The target is 2'-5' RNA ligase from Xanthomonadaceae.

Target sequence: MTTPWPGFSDAHTLVLPLHDAPPGAPLDIDGRRFAPKDELHVTLIGSALGRELHAALGNRREAAVRPAFEALDWSPVRTGVGAVIEKRGRRDDGGAGLVASMIEFVDLPALAFFSRWLGGLLGRQLPVPPPHVTLYTHGCAKGIGIPTEAKLRAWRRGEIDLRALLPG

Starting minibinder: MRRPRRQLMQRLKKLLQRMKFMMEAFREIQRHFRRRARRPDDDDDDRRERRRLRRKQRQLERIYRARMKKYQREAREIRRELRRL

Computed backbone of the complex, before any changes:
């Protein structure tokens, strides 16, 4: 079983699409309206790392990264456990303030192997981003990138049992 | 203009770190491949997937070897420059 190569986006991201149905309706949580995502994915390479790889490798970035992607088993397992994360940031309305996302944690062991390969390409140890899928956003439709466990801990605002909150 | 010894030593250290991280990454991926390749297969789909996996392993190994060879050549040149100081 092979996962198709997703390709780098114009923002230098690499994402693993999920085929699950996205949530259908907004949620109101603690007085905030959370908009559902219209597609689900797990970010494998965030924009900052993607730009770093582009700066280091130029037009050879795909040739260096794609074979490692294609060699690994990308079988994400959604855990049913989530969190609300929030940080200060630029809101879509242009003002400064809190932005938030509701995320679900994903078991995806391939991401650790993949991150180590990328570190080898860059000549440094890379943190493994915590694998997750964004289900809902508030204030910023793009969501919140989570490059490290430390950032996750800093932004996390509690645990959510998604089976109790969401029907499907 | 003459490069200082300290800059050459720093370049060599960084290059050796790249070699170390690349080797560690390749070894971990190879262990993963070996576990999957040893699993029993009962039908044609399993055998076809096993062959596909081995082709990807060989492709990754070629990329790894090419990068390590490049790093080794760069390290030899830096060491040669250091000996001339």
């Amino acid at each position: 079983m092979t996962t198709p190569w997703p390709g780098f986006s114009d923002a230098h991201t690499l994402v693993l699409p999920l085929h699950d149905a996205p949530p259908g309706a907004p949620l109101d949580i603690d007085g905030r309206r959370f908009a559902p995502k219209d597609e689900l994915h797990v970010t494998l390479i965030g924009s900052a790392l993607g730009r770093e790889l582009h700066a280091a490798l130029g037009n050879r970035r795909e040739a260096a990264v794609r074979p490692a992607f294609e060699a690994l088993d990308w079988s994400p397992v959604r855990t049913g456990v989530g969190a609300v994360i929030e940080k200060r940031g630029r809101r879509d309305d242009g003002g400064a303030g809190l932005v938030a996302s509701m995320i679900e944690f994903v078991d995806l062991p391939a991401l650790a192997f993949f991150s180590r390969w990328l570190g080898g390409l860059l000549g440094r140890q890379l943190p493994v981003p915590p694998p997750h899928v964004t289900l809902y956003t508030h204030g910023c439709a793009k969501g919140i990138g989570i490059p490290t466990e430390a950032k996750l801990r800093a932004w996390r605002r509690g645990e959510i049992d998604l089976r109790a909150l969401l029907p499907g | 203009m003459r490069r200082p010894r300290r800059q050459l030593m720093q370049r060599l250290k960084k290059l050796l770190q790249r070699m170390k991280f690349m080797m560690e990454a390749f070894r971990e991926i190879q262990r993963h491949f070996r576990r999957r390749a040893r699993r029993p297969d009962d039908d044609d789909d399993d055998r076809r997937e096993r062959r596909r996996l081995r082709r990807k392993q060989r492709q990754l190994e070629r990329i790894y070897r090419a990068r390590m060879k490049k790093y080794q050549r760069e390290a030899r040149e830096i060491r040669r420059e250091l000996r001339r100081l």

All structures and changes in binding described here were predicted by computation, not measured.

The first variant carried E28A and Q59A. Binder Glu28, on helix 1, had rested against target Phe113 and Arg116, and Gln59, on helix 2, against target Pro67. Benchmarked against the start, the variant ranked higher for predicted binding and became the working design. Ala28 kept only Phe113, and Ala59 made no steady contact. The surviving contacts do not explain the gain, though a smaller residue 28 may have let the helix settle.

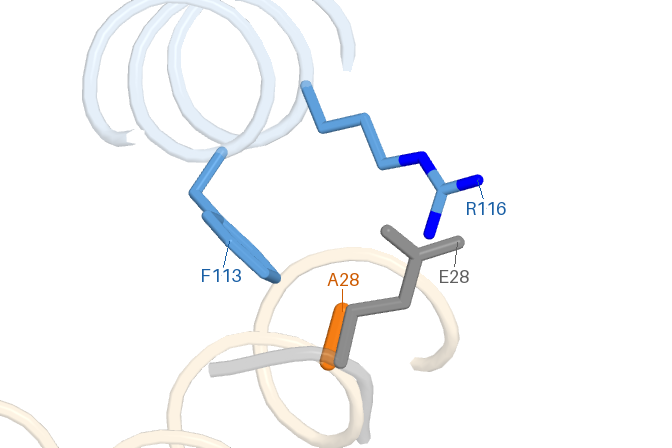
E28A beside target Phe113 and Arg116, with the old side chain gray, the new one orange and target residues blue. Here and below, any dashes link polar atoms that lie close in one sampled model; the description keeps to bonds found in a majority of the models.

Next came F21Y and I63L. Binder Phe21 had lain along the target's Gly123–Arg124–Gln125 loop, while Ile63 touched target Pro67. Predicted affinity improved greatly, and both substitutions were carried forward. Tyr21 held the same loop, Leu63 additionally reached target Ala64 and Trp117, and binder Lys56 formed a salt bridge with target Glu70. Leucine branches farther from the backbone and perhaps fitted this hydrophobic patch better, although the tyrosine may also have contributed.

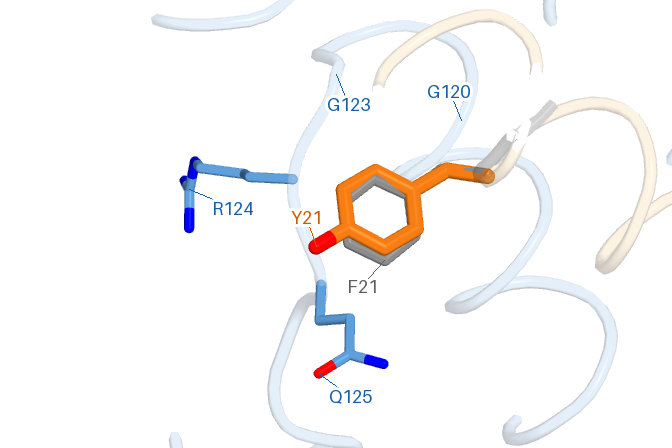
F21Y with target Gly120, Gly123, Arg124 and Gln125.

R18Q and R36Q removed two positive charges from helix 1. Arg18 had touched target Gly123 and hydrogen-bonded to the Leu121 backbone; Arg36 had formed a salt bridge with target Asp73. The pair made for an essentially unchanged binder in the prediction and was not kept. Gln18 reproduced both interactions, whereas Gln36 only grazed Asp73, suggesting that this salt bridge was dispensable.

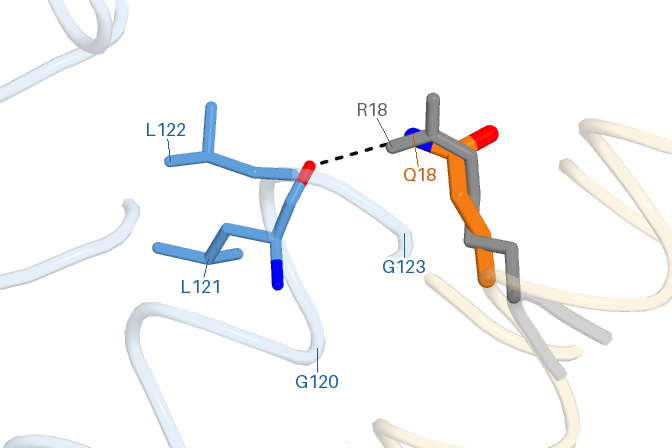
R18Q with target Gly120, Leu121, Leu122 and Gly123.

Y21F was combined with L60F. Binder Tyr21 had covered the target loop, and Leu60 sat among target Pro67, Ala68, Ala71 and Trp117. With these substitutions, the complex was expected to be less stable. Phe21 retained the loop contacts, but Phe60 lost Pro67, and the Lys56 salt bridge to target Glu70 broke. The ring may have fitted poorly in leucine's place, though the missing hydroxyl at 21 could also have mattered.

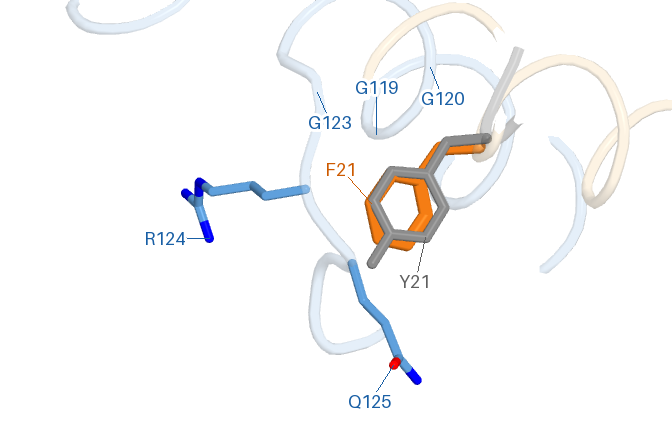
Y21F with target Gly119, Gly120, Gly123, Arg124 and Gln125.

L63V and R67M altered helix 2, where Leu63 had contacted target Ala64, Pro67 and Trp117, and Arg67 had leaned on target Leu121. This set underperformed the working design in predicted binding. Met67 still met Leu121, but Val63 touched only Pro67. Like isoleucine before it, valine branches close to the backbone and probably could not span the patch.

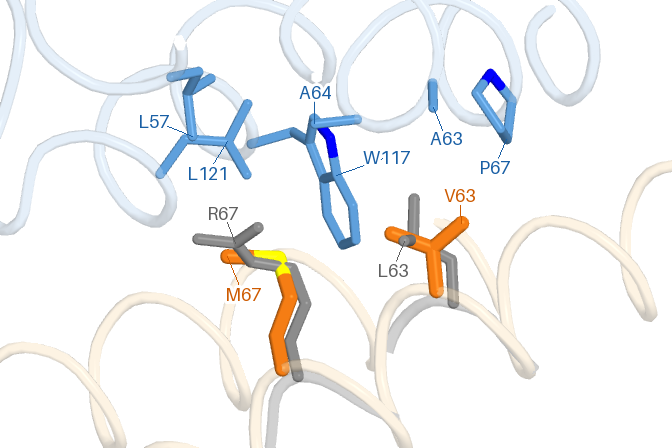
L63V and R67M with target Ala64, Pro67, Trp117 and Leu121.

Another variant introduced H32D and Q57R. Binder His32 had packed against target Phe113, while Gln57 only brushed target Ala71. Predicted binding held roughly steady, and the working design stayed in place. Both new residues kept those contacts; elsewhere, binder Glu49 reached target Met1 and Thr2, and Ile29 lost target Trp117. Either these changes offset each other or both positions tolerated charge.

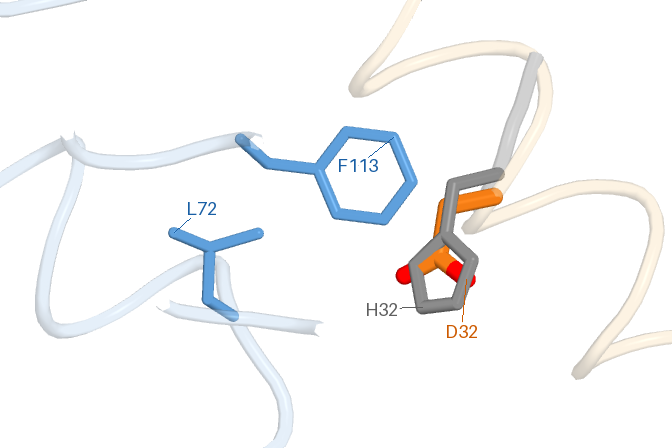
H32D with target Leu72 and Phe113.

E24S and A25M changed neighbors on helix 1. Glu24 had scarcely met target Arg116, whereas Ala25 sat directly against Arg116 and Trp117. The variant ranked far below the working design for predicted binding. No reliable binding arrangement emerged, so new contacts could not be assigned. A plausible cause was methionine crowding a space suited to a methyl group.

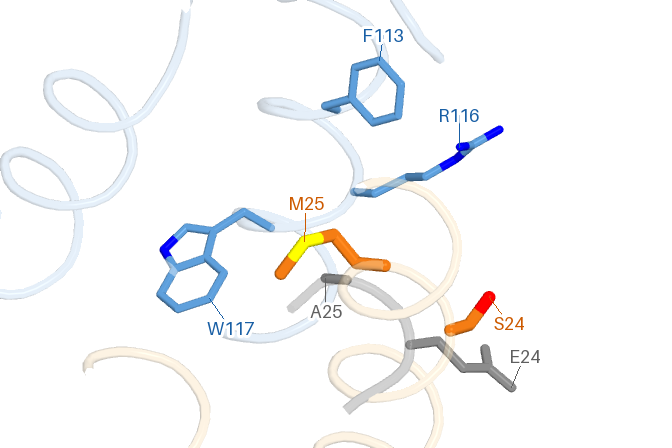
A25M and E24S with target Phe113, Arg116 and Trp117.

Y21M and Y64I replaced two binder tyrosines, the first on the target loop and the second against target Trp117. Computed affinity diminished. Met21 kept the loop and added target Gly119, and Ile64 still touched Trp117, but the binder shifted, pulling Ala25 off Trp117 and Ala28 off Phe113. One or both flat rings may have helped hold the helices in position.

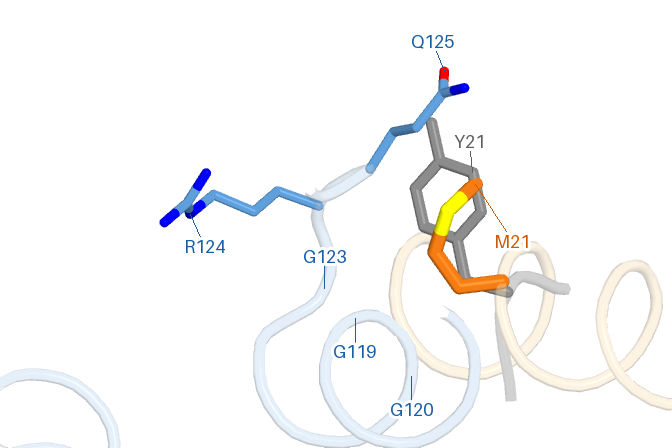
Y21M with target Gly119, Gly120, Gly123, Arg124 and Gln125.

A28H was paired with Y64F. Binder Ala28 had touched target Phe113, and Tyr64 target Trp117. The pair made for a much worse predicted binder. His28 reached Arg116 as well as Phe113, but the binder moved: Phe64 barely met Trp117, and Ala25 and Ile29 both lost it. Histidine's bulk may have levered helix 1 away, although the loss of the tyrosine hydroxyl was not tested alone.

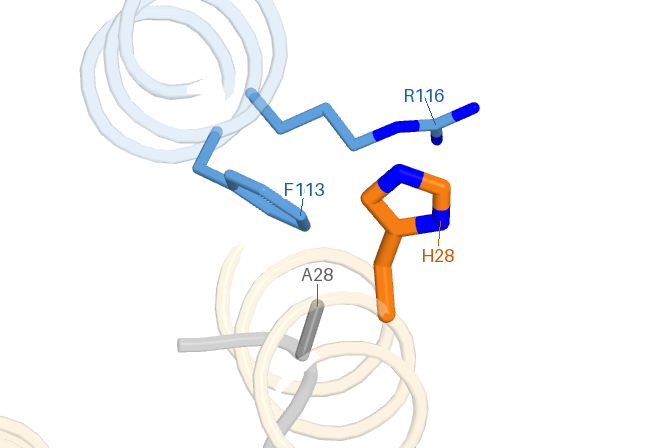
A28H with target Phe113 and Arg116.

E24N and Q57P involved two binder residues that had only skimmed the target, at Arg116 and Ala71 respectively. The modelled complex became less stable. Both replacements remained marginal, yet binder Lys56 lost its salt bridge to target Glu70. Proline lacks the backbone hydrogen that a helix needs and may have distorted helix 2 right beside that lysine.

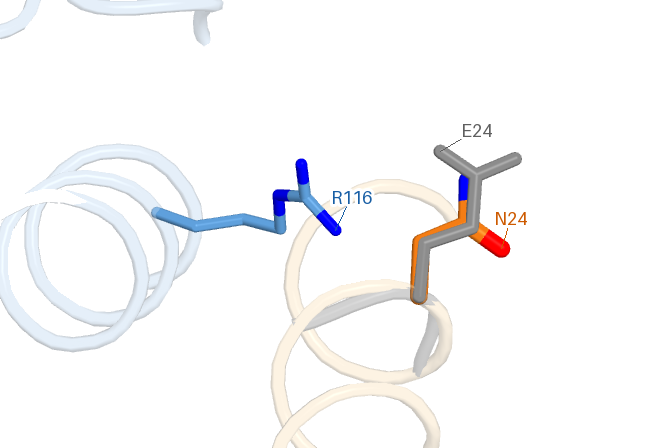
E24N with target Arg116.

F26I and A28V placed branched side chains on helix 1, where Phe26 had grazed target Trp117 and Ala28 had met target Phe113. In predicted binding, this set fell far short of the working design. Ile26 had no consistent contact, Val28 exchanged Phe113 for Arg116, and Ala25 and Ile29 again lost Trp117. The resemblance to the histidine variant suggested that position 28 had little spare room.

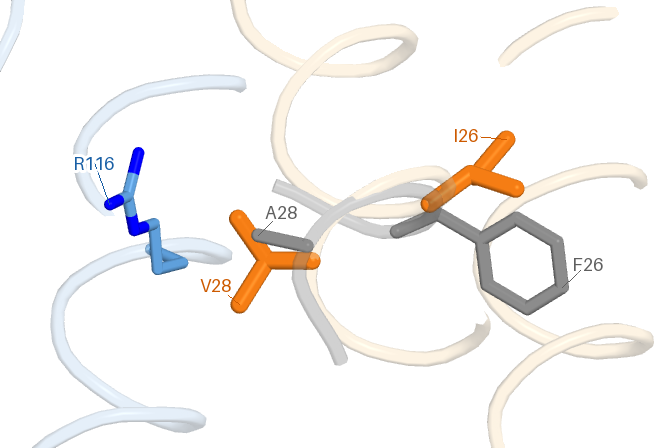
A28V and F26I with target Arg116, the earlier binder superimposed on the new pose.

L60Y and Y64Q followed on helix 2. Leu60 had nestled among target Pro67, Ala68, Ala71 and Trp117, with Tyr64 also on Trp117. Predicted binding weakened sharply. The variant could not be placed on the target with confidence. Tyrosine may have been too bulky at 60, echoing phenylalanine, while glutamine removed an aromatic partner for the tryptophan.

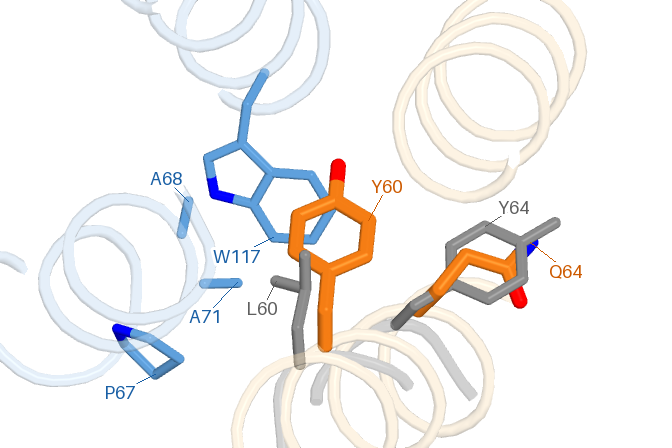
L60Y and Y64Q with target Pro67, Ala68, Ala71 and Trp117, the variant superimposed on the earlier design's pose.

M22E was tried with R36K. Binder Met22 had covered target Trp117, Gly120 and Leu121, and Arg36 had paired with target Asp73. The variant ranked lower than the working design for predicted binding. Lys36 preserved the salt bridge, but Glu22 kept only Gly120, and binder Tyr64 lost Trp117. The likelier culprit was a charged carboxylate facing a hydrophobic surface.

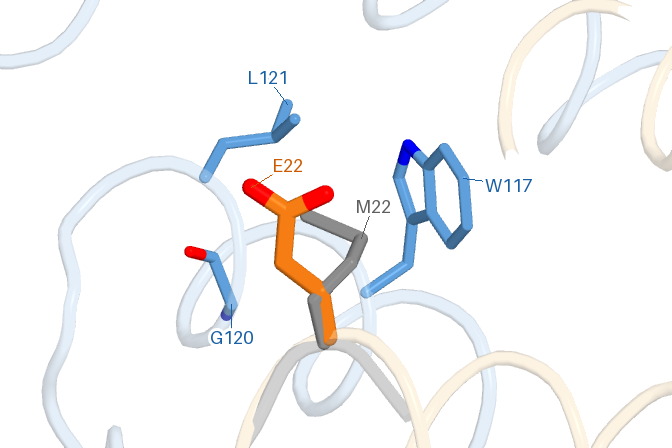
M22E with target Trp117, Gly120 and Leu121.

K56Q and L60I changed the binder lysine paired with target Glu70 and the leucine lying among target Pro67, Ala68, Ala71 and Trp117. Predicted affinity dropped steeply, and no trustworthy pose was obtained. Glutamine cannot form a salt bridge, and isoleucine has leucine's volume but a different shape; either could have been responsible.

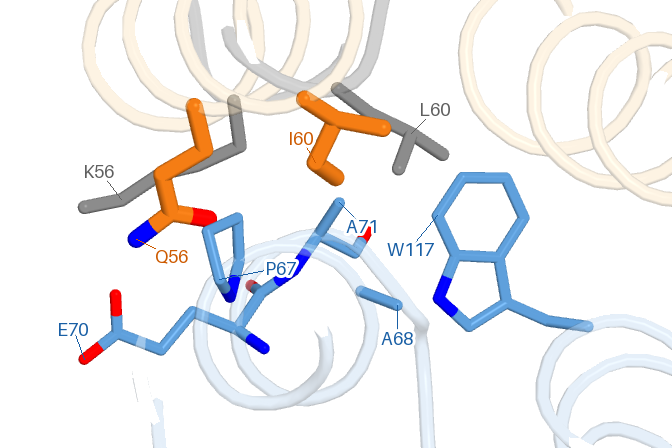
L60I and K56Q with target Pro67, Ala68, Glu70, Ala71 and Trp117.

H32N and R67L replaced binder His32, against target Phe113, and Arg67, against target Leu121. They made for a better predicted binder, which became the working design. Asn32 kept Phe113, Leu67 contacted Trp117 instead of Leu121, and binder Arg36 gained a hydrogen bond to the target's Ala71 backbone. Leucine probably extended the hydrophobic cover around the tryptophan. Methionine had not reached it in the Val63 variant, so shape may have mattered too, and a contribution from Asn32 remained possible.

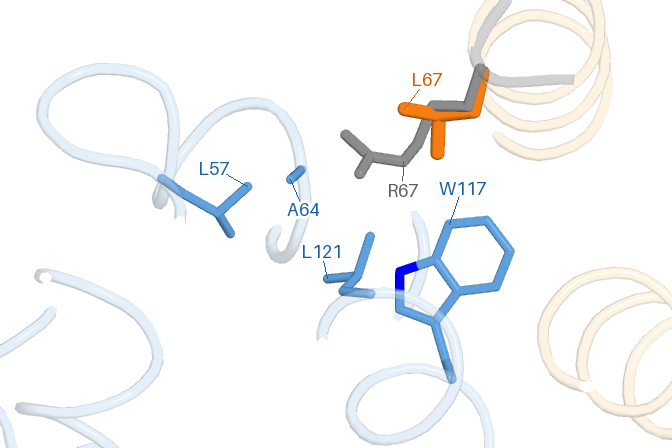
R67L with target Leu57, Ala64, Trp117 and Leu121.

That variant was the best overall, combining F21Y, E28A, H32N, Q59A, I63L and R67L. It was predicted to bind far better than the start, with a confidently modelled interface.

Final sequence: MRRPRRQLMQRLKKLLQRMKYMMEAFRAIQRNFRRRARRPDDDDDDRRERRRLRRKQRALERLYRALMKKYQREAREIRRELRRL

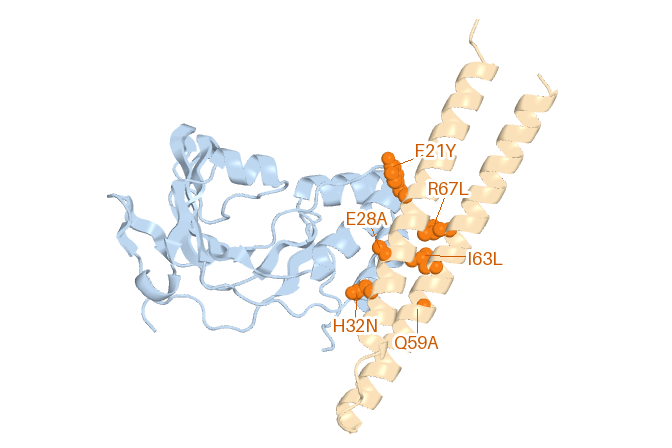
The final complex, with the target pale blue, the binder pale orange and side chains that differ from the start as orange spheres.

Because substitutions came in pairs, preferences at single positions are inferences. The predictions favored a close hydrophobic fit around target Trp117, supplied by binder Met22, Ala25, Ile29, Leu60, Leu63, Tyr64 and Leu67. They favored leucine at 60 and 63, facing the target's Ala64–Ala71 stretch, and alanine at 25 and 28, where helix 1 passed close to Phe113 and Arg116. Tyrosine suited position 21 along the Gly123–Gln125 loop, and lysine suited 56 opposite Glu70. Binder positions 18, 32 and 36 appeared tolerant of other polar side chains.

The predictions argued against extra bulk at 25 or 28, aromatic rings at 60, isoleucine or valine in place of the leucines at 60 and 63, negative charge at 22, proline at 57 and replacement of Tyr64.